Mutating a minibinder against a SpoU-type methyltransferase

The binder covers a surface of loops and nearby helices, dotted with arginines and an exposed tyrosine, on a SpoU-type tRNA/rRNA methyltransferase domain protein from the Parcubacteria group.

Target sequence: MVKKQHGMIARLRGKNYKNWMRRKKMKQQQIAVLHNIRSLHNVGSMFRTADAAGVTKIYLTGYTSSPMDAFGKVRAEIVKTALGAEHTVSWEQKKDIRTLLLSLRKQRTYIIGLEQHARAVDYQSVKSKKSWALVVGNEVRGLSEAVLQKCDVIAEISMRGKKESLNVSVAFGIALFSLRRRS

Starting 72-residue binder: MSEKLTEEEFEVAEEAMEIYEENEDFEIAARKIVKVLKKYRIGGSILEVIAKYFEFDPEFAKLLRKLLEEAQ

Here is the predicted structure of the unmutated complex.
């Protein structure tokens, strides 16, 4: 990582170089799709985790709340847990996940659904493509079969203890950093 | 939309969105959602919560409102 700057890293190599580097990296998309997330706390937590992992774009789908409402008013519970990540990670609200997933497939994005499922593979076995989207679902209902059928692969984190599942933000972090390894 | 929805309001919204996702035929989806809403309580905040969930699909929201009105 270039020490820097900055605040506008442009001071180290000029503004044109920073823009060129940004454009080059934007060809490789590392996307998080937060679908039907109930908890504002979980949304904020996942923003912070996504920033740490280098996610290039967050999509907020279904009834997942955004950091600001339609009037520009900040949703304090999200911002409190996101700790500024809502300003550093690009995000967009696209309520209709079906349209979003079709668009991502047209862009050759590998779509990974994170869910316990009969068709799931172990999350560590999922190969990291140049462009991918990790889709996580509702804390209680998970991802619907219709959504899972639009994923290229379903990844699961196997439970070894008595708990049946992980908190969605925890599962998100585990899977996200596994994909980050590009294995 | 209020971030402090009741558990019942969450359950209704989640079921409605799942029905919408599972059904390509808008009329079938809307009628199934109306049936779910009759199971709970028609009117009040639940109707507004559901309507906001589908504002991204104006034609479906219009159909849903029409069928909810007819069910009263």
């Amino acid at each position: 990582m270039v020490k820097k700057q900055h605040g506008m890293i442009a001071r180290l190599r000029g503004k044109n170089y920073k823009n060129w580097m940004r454009r080059k990296k934007m060809k490789q998309q590392q996307i998080a799709v937060l679908h039907n997330i109930r908890s504002l706390h979980n949304v904020g937590s996942m923003f912070r985790t996504a920033d740490a992992a280098g996610v290039t774009k967050i999509y907020l789908t279904g009834y997942t709340s955004s950091p600001m409402d339609a009037f520009g008013k900040v949703r304090a519970e999200i911002v409190k847990t996101a700790l500024g990540a809502e300003h550093t990670v690009s995000w967009e609200q696209k309520k209709d996940i079906r349209t979003l997933l079709l668009s991502l497939r047209k862009q050759r994005t590998y779509i990974i659904g994170l869910e316990q499922h009969a068709r799931a593979v172990d999350y560590q076995s999922v190969k990291s493509k140049k462009s991918w989207a990790l889709v996580v679902g509702n804390e209680v209902r998970g991802l619907s079969e219709a959504v899972l059928q639009k994923c290229d692969v379903i990844a699961e984190i196997s439970m070894r203890g008595k708990k049946e599942s992980l908190n969605v933000s925890v599962a998100f972090g585990i899977a996200l950093f596994s994909l980050r390894r590009r294995s | 939309m209020s971030e402090k929805l009741t558990e019942e309001e969450f359950e209704v919204a989640e079921e409605a969105m799942e029905i919408y996702e599972e059904n390509e035929d808008f009329e079938i989806a809307a009628r199934k959602i109306v049936k779910v809403l009759k199971k709970y309580r028609i009117g009040g905040s639940i109707l507004e919560v559901i309507a906001k969930y589908f504002e991204f699909d104006p034609e479906f929201a219009k159909l849903l409102r029409k069928l909810l009105e007819e069910a009263q």

All structures and outcomes here come from computation, not experiment. Each round mutates the parent, meaning the best design so far. Residues belong to the binder unless marked as the target's.

1. Phe10 rests against target Arg38, and loop residue Phe56 against target Lys95 and Asp96. Do p.Phe10Gln and p.Phe56Gln together raise, lower or preserve predicted binding? They lower it. No reliable bound structure emerges. Losing aromatic surface may be responsible, though neither mutation can be singled out.

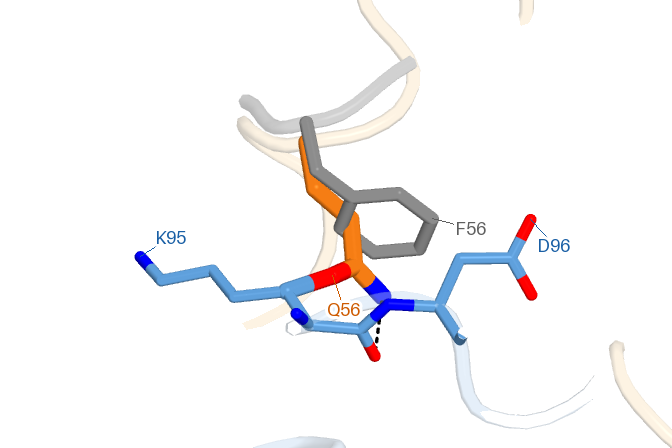
Mutation p.Phe56Gln near target Lys95 and Asp96, with the old side chain gray, the new one orange and target residues blue. Throughout, dashed lines are the polar contacts of just the one model drawn; only those that persist from model to model count as bonds in the text.

2. In helix 1, Glu18 forms a salt bridge with target Arg141, and Glu22 hydrogen-bonds to the backbone of target Glu145 and Ala146. True or false: p.Glu18Lys with p.Glu22Asp is predicted to outperform the parent? False, it falls far behind. Its placement is uncertain, but lysine plausibly repels the arginine that glutamate attracted.

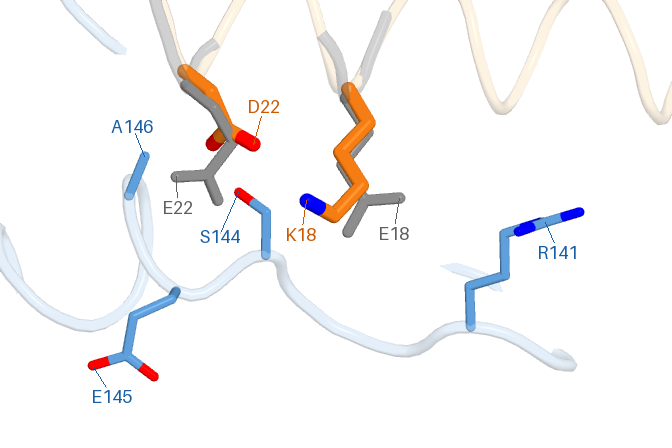
Mutations p.Glu18Lys and p.Glu22Asp near target Arg141, Ser144, Glu145 and Ala146.

3. Is the modelled binder worse after p.Phe56Leu, which replaces the ring lying against target Lys95 and Asp96? Yes, it is predicted to bind worse. The complex is poorly defined; perhaps branched leucine cannot cover those side chains as a flat ring does.

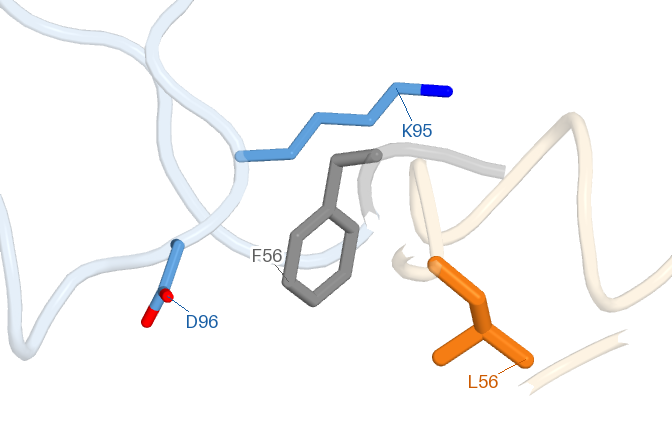
Mutation p.Phe56Leu, overlaid on the parent's pose, near target Lys95 and Asp96.

4. In helix 1, Glu7 pairs with target Arg38, and Glu21 hydrogen-bonds to target His35 and Ser144. Is p.Glu7Asp with p.Glu21Ala expected to enhance or reduce affinity? It is expected to reduce it greatly. The new contacts are unclear, but alanine cannot make those hydrogen bonds, and aspartate may fall short of the arginine.

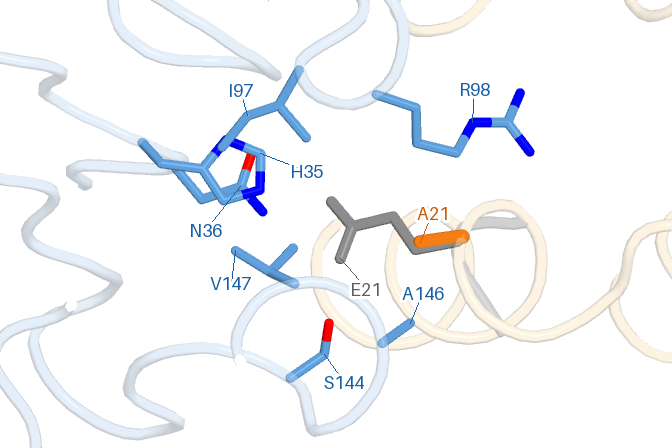
Mutation p.Glu21Ala, overlaid on the parent's pose, near target His35 and Ser144.

5. Is p.Glu18Arg, at the salt bridge to target Arg141, likely to hurt the interaction? Yes, it likely does. The binder has no dependable placement. This lone charge reversal suggests that the target arginine favors an acidic partner.

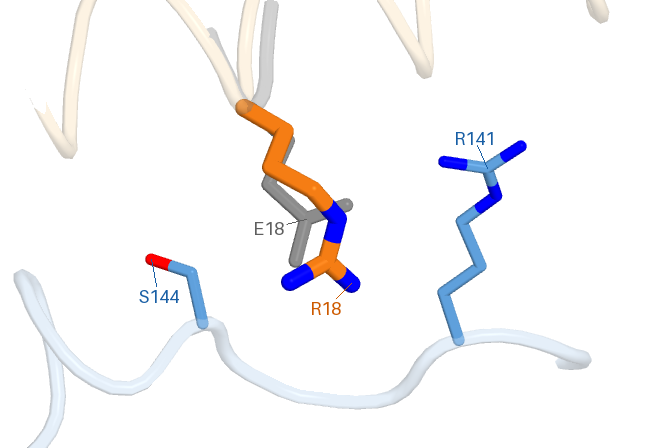
Mutation p.Glu18Arg near target Arg141 and Ser144.

6. Glu14 in helix 1 pairs with target Arg38, touches target Tyr63 and hydrogen-bonds to target Asn138; loop residue Asp57 makes no lasting contact. Do p.Glu14Ser and p.Asp57Asn raise, lower or preserve predicted binding? They raise it, and both enter the parent. Ser14 hydrogen-bonds to target Tyr63 and Asn138, Phe10 reaches that tyrosine, and Glu11 pairs with target Arg141. Asn57 stays off the interface, so a closer fit at position 14 is the likelier, unproven, cause.

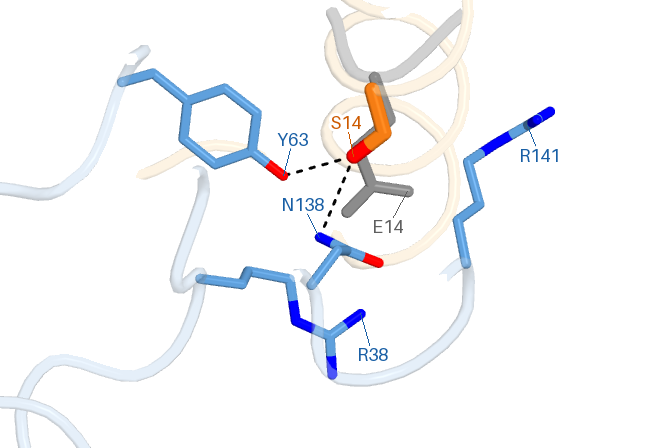
Mutation p.Glu14Ser among target Arg38, Tyr63, Asn138 and Arg141.

7. Glu18 contacts target Arg141 and Ser144, while Glu21 bonds to target His35 and Ser144. True or false: p.Glu18Gln with p.Glu21Ala should beat the parent? False, predicted binding is far worse. No clear binding mode appears, possibly because two neighboring acidic anchors vanish at once.

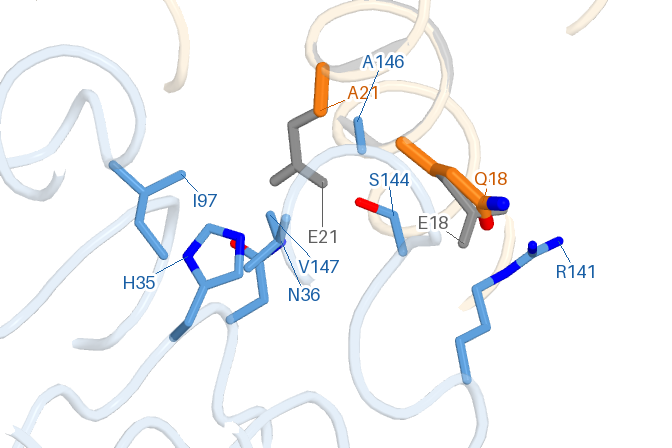
Mutations p.Glu18Gln and p.Glu21Ala, overlaid on the parent's pose, near target His35, Arg141 and Ser144.

8. Phe10 lies against target Arg38 and Tyr63, and loop residue Glu24 grazes target Arg98. Is the binder worse after p.Phe10Asn and p.Glu24Asp? Yes, its predicted binding falls. Asn10 keeps the arginine contact but loses the tyrosine. That loss may outweigh the gains, which include a salt bridge from Asp24 to target Arg98, although either mutation could be responsible.

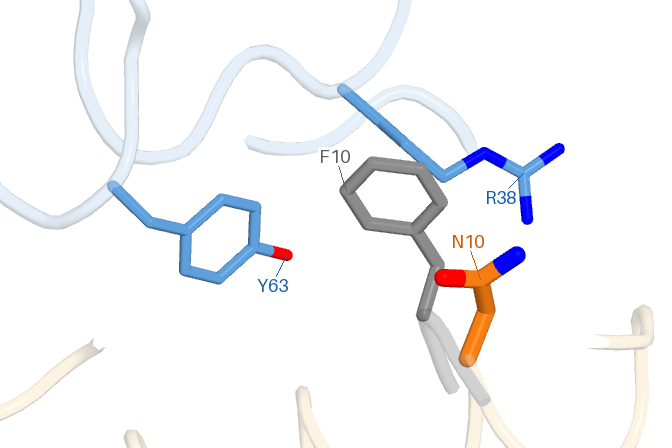
Mutation p.Phe10Asn near target Arg38 and Tyr63.

9. Glu7 and Glu18 form salt bridges with target Arg38 and Arg141, respectively. Should p.Glu7Leu with p.Glu18Ala enhance or reduce affinity? A large reduction is expected. The bound arrangement is unresolved, presumably because neither nonpolar replacement can balance an arginine's charge.

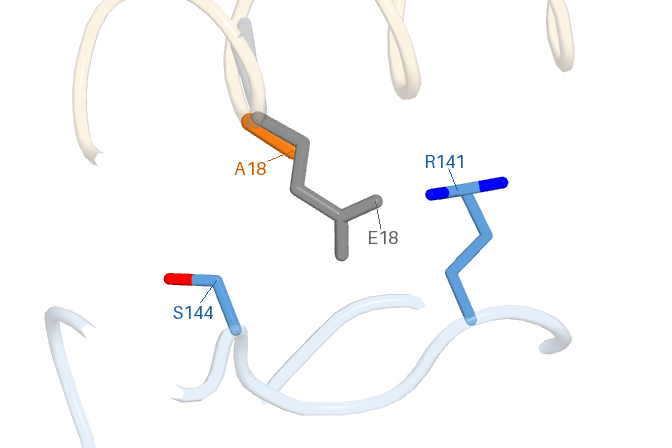
Mutation p.Glu18Ala near target Arg141 and Ser144.

10. Glu11 and Glu18, two helical turns apart, both pair with target Arg141. Are p.Glu11Ile and p.Glu18Leu likely to harm the interaction? Yes, the predicted harm is severe. No trustworthy complex results, probably because that arginine loses two acidic partners.

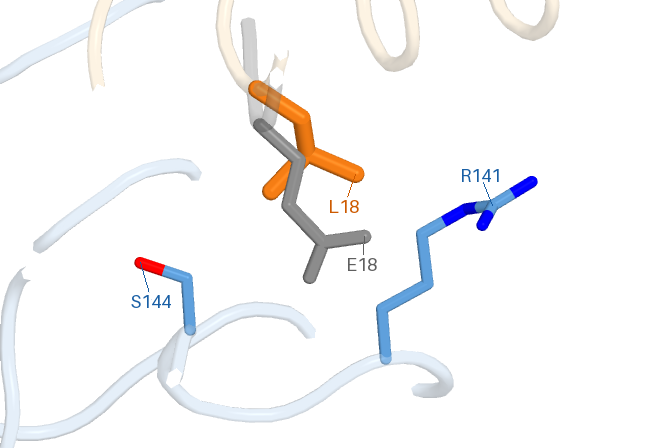
Mutation p.Glu18Leu near target Arg141 and Ser144.

11. Glu15 in helix 1 also forms a salt bridge with target Arg141. Does p.Glu15Leu raise, lower or preserve computed binding? It lowers it. Leucine only brushes the arginine, and Glu11, Met17 and Glu22 each lose a contact, suggesting that the bridge helps seat the whole helix.

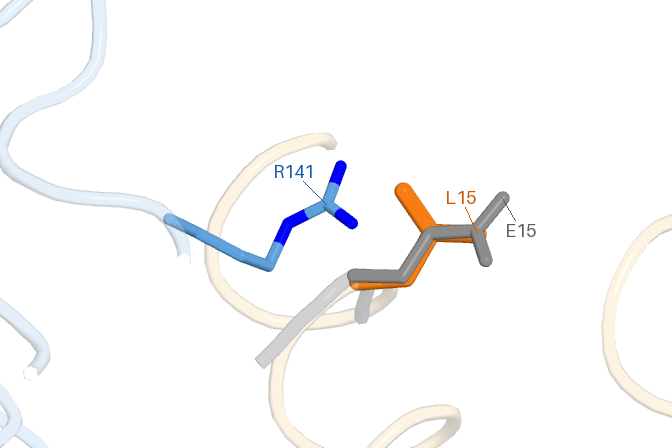
Mutation p.Glu15Leu beside target Arg141.

12. Ala13 in helix 1 scarcely reaches target Tyr63. True or false: p.Ala13Leu is predicted to outperform the parent? True, and it is carried forward. Leucine settles against the tyrosine, probably burying more of its ring. Tyr20 also gains a hydrogen bond to target Asp96, while Met17 loses contact with target Gly62.

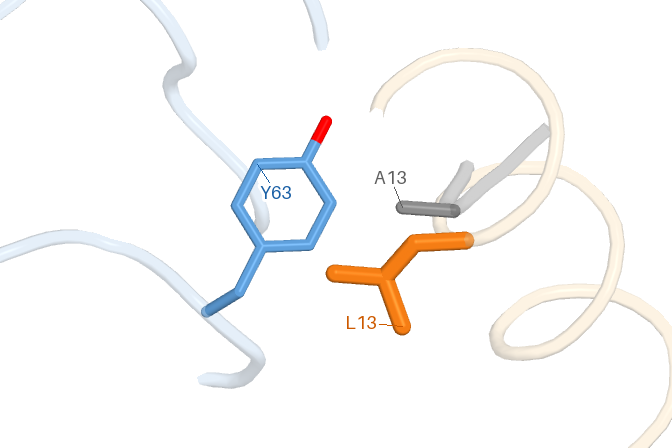
Mutation p.Ala13Leu beside target Tyr63.

13. Met17, one turn along, lightly touches target Asn36 and Tyr63. Is the binder worse after p.Met17Phe? No, it is predicted to bind better and becomes the parent. Phe17 presses against target Gly62 and Tyr63. Glycine has no side chain, which may leave room for a broad ring.

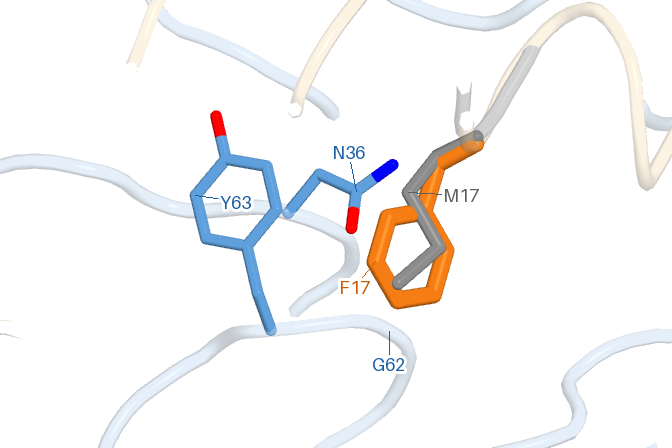
Mutation p.Met17Phe near target Asn36, Gly62 and Tyr63.

14. Phe17 covers target Gly62 and Tyr63, while Glu22 now only skims target Ser144, Glu145 and Ala146. Is p.Phe17Tyr with p.Glu22Asp expected to enhance or reduce affinity? It is expected to reduce it. Tyr17 keeps the ring's contacts, Asp22 stays marginal, and Glu21 loses its packing against target Val147. These small shifts do not clearly explain the result.

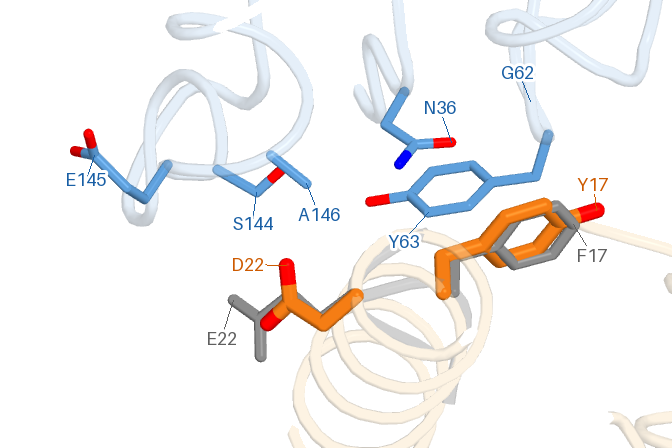
Mutations p.Phe17Tyr and p.Glu22Asp near target Gly62, Tyr63, Ser144 and Ala146.

15. Phe10 touches target Arg38 and Tyr63, and Ser14 hydrogen-bonds to that tyrosine. Are p.Phe10Lys and p.Ser14Asp likely to hurt the interaction? No, they are predicted to help, and both are kept. Lys10 hardly contacts the target, but Asp14 pairs with target Arg38, hydrogen-bonds to target Tyr63 and Asn138, and touches target Arg141. Met1 also reaches the tyrosine. Aspartate may combine compactness with useful charge, though its effect is not isolated.

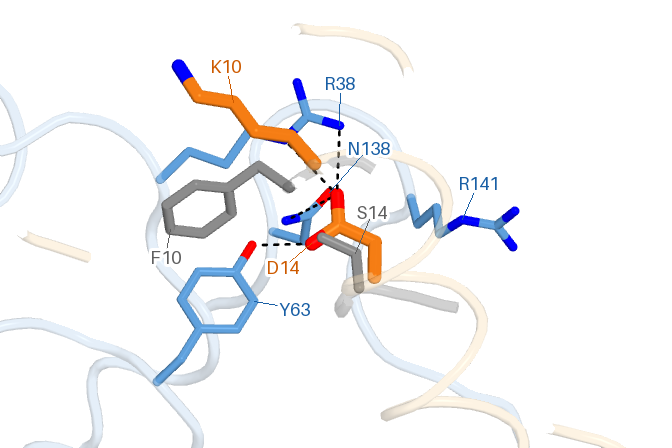
Mutations p.Phe10Lys and p.Ser14Asp among target Arg38, Tyr63, Asn138 and Arg141.

16. Glu22 sits loosely beside target Ser144, Glu145 and Ala146. Does p.Glu22Asn raise, lower or preserve predicted binding? It roughly preserves it, so the parent stays. Asn22 hydrogen-bonds to the backbone of target Ala146 and Glu21 gains contacts, but Tyr20 loses its bond to target Asp96. These changes may cancel out.

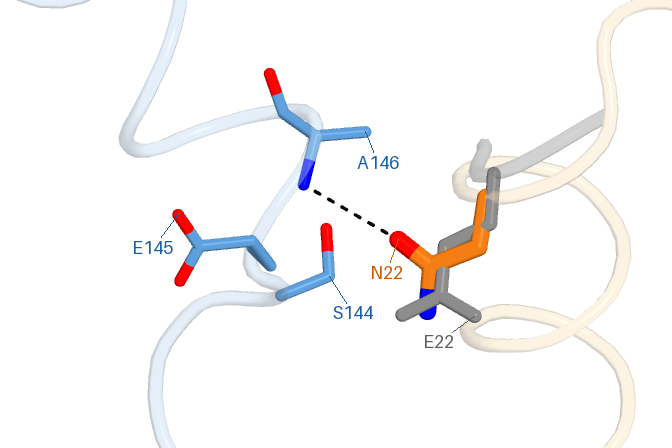
Mutation p.Glu22Asn near target Ser144, Glu145 and Ala146.

17. Glu11 now just grazes target Arg38 and Arg141, while Glu21 still bonds to target His35 and Ser144. True or false: p.Glu11Asp with p.Glu21Lys should outperform the parent? False, predicted binding is much worse. The binder cannot be placed reliably. Lys21 is the stronger suspect, since its charged amine cannot accept hydrogen bonds as glutamate does.

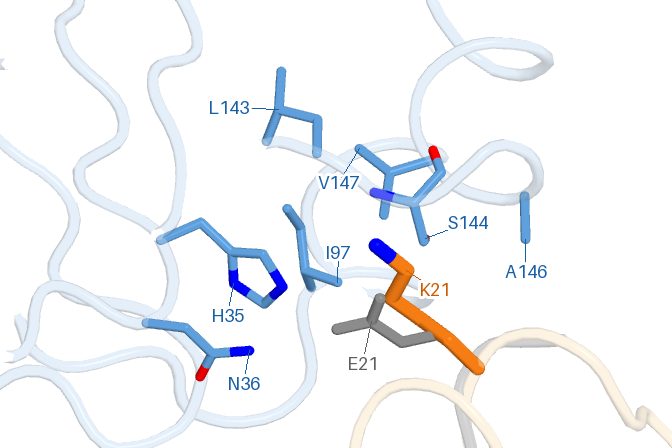
Mutation p.Glu21Lys, overlaid on the parent's pose, near target His35 and Ser144.

18. Leu67 in helix 4 has no consistent target contact. Is the binder worse after p.Leu67Lys? No, predicted binding is about the same, and the parent is retained. Lys67 also stays off the interface, which probably explains the tie.

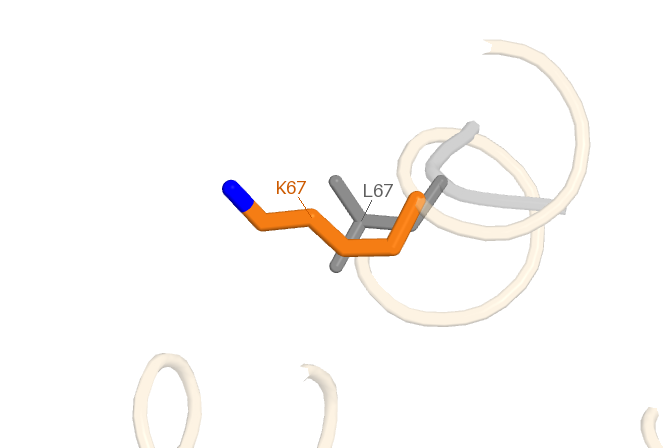
Mutation p.Leu67Lys, with no target residue close enough to draw.

The best design comes from round 15 and is predicted to bind far better than the start, with a well-defined modelled interface. Relative to the start, it carries p.Phe10Lys, p.Ala13Leu, p.Glu14Asp, p.Met17Phe and p.Asp57Asn.

Final sequence: MSEKLTEEEKEVLDEAFEIYEENEDFEIAARKIVKVLKKYRIGGSILEVIAKYFEFNPEFAKLLRKLLEEAQ

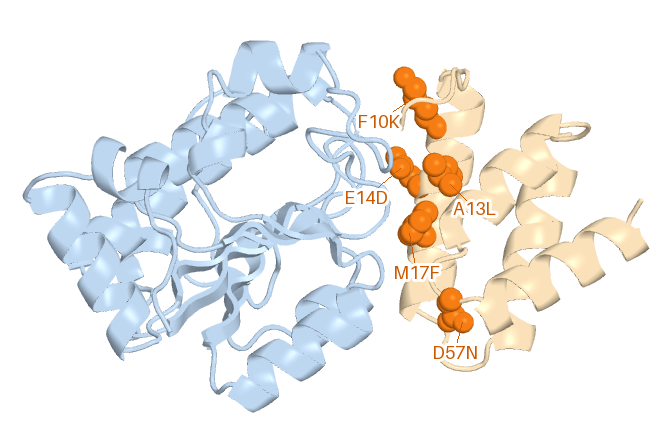
The final complex, with the target pale blue, the binder pale orange and side chains that differ from the start as orange spheres.

The predictions favor an acidic helix 1 facing the target's arginines: Glu7 and a compact Asp14 for target Arg38, and Glu15 and Glu18 for target Arg141. They also favor keeping Glu21 as a hydrogen-bond partner for target His35 and Ser144, although it is only ever mutated alongside another residue.

Around target Gly62 and Tyr63, they favor bulky nonpolar side chains, Leu13 and Phe17. Against target Lys95 and Asp96, they prefer the aromatic Phe56. Tyr20 and Tyr53 also contact the target but are untested, while positions 22 and 67 tolerate asparagine and lysine, respectively.

Above all, the predictions argue against neutralizing or reversing the charge of Glu18 or Glu21, since every large loss involves one of them. They also disfavor leucine at position 15 or 56.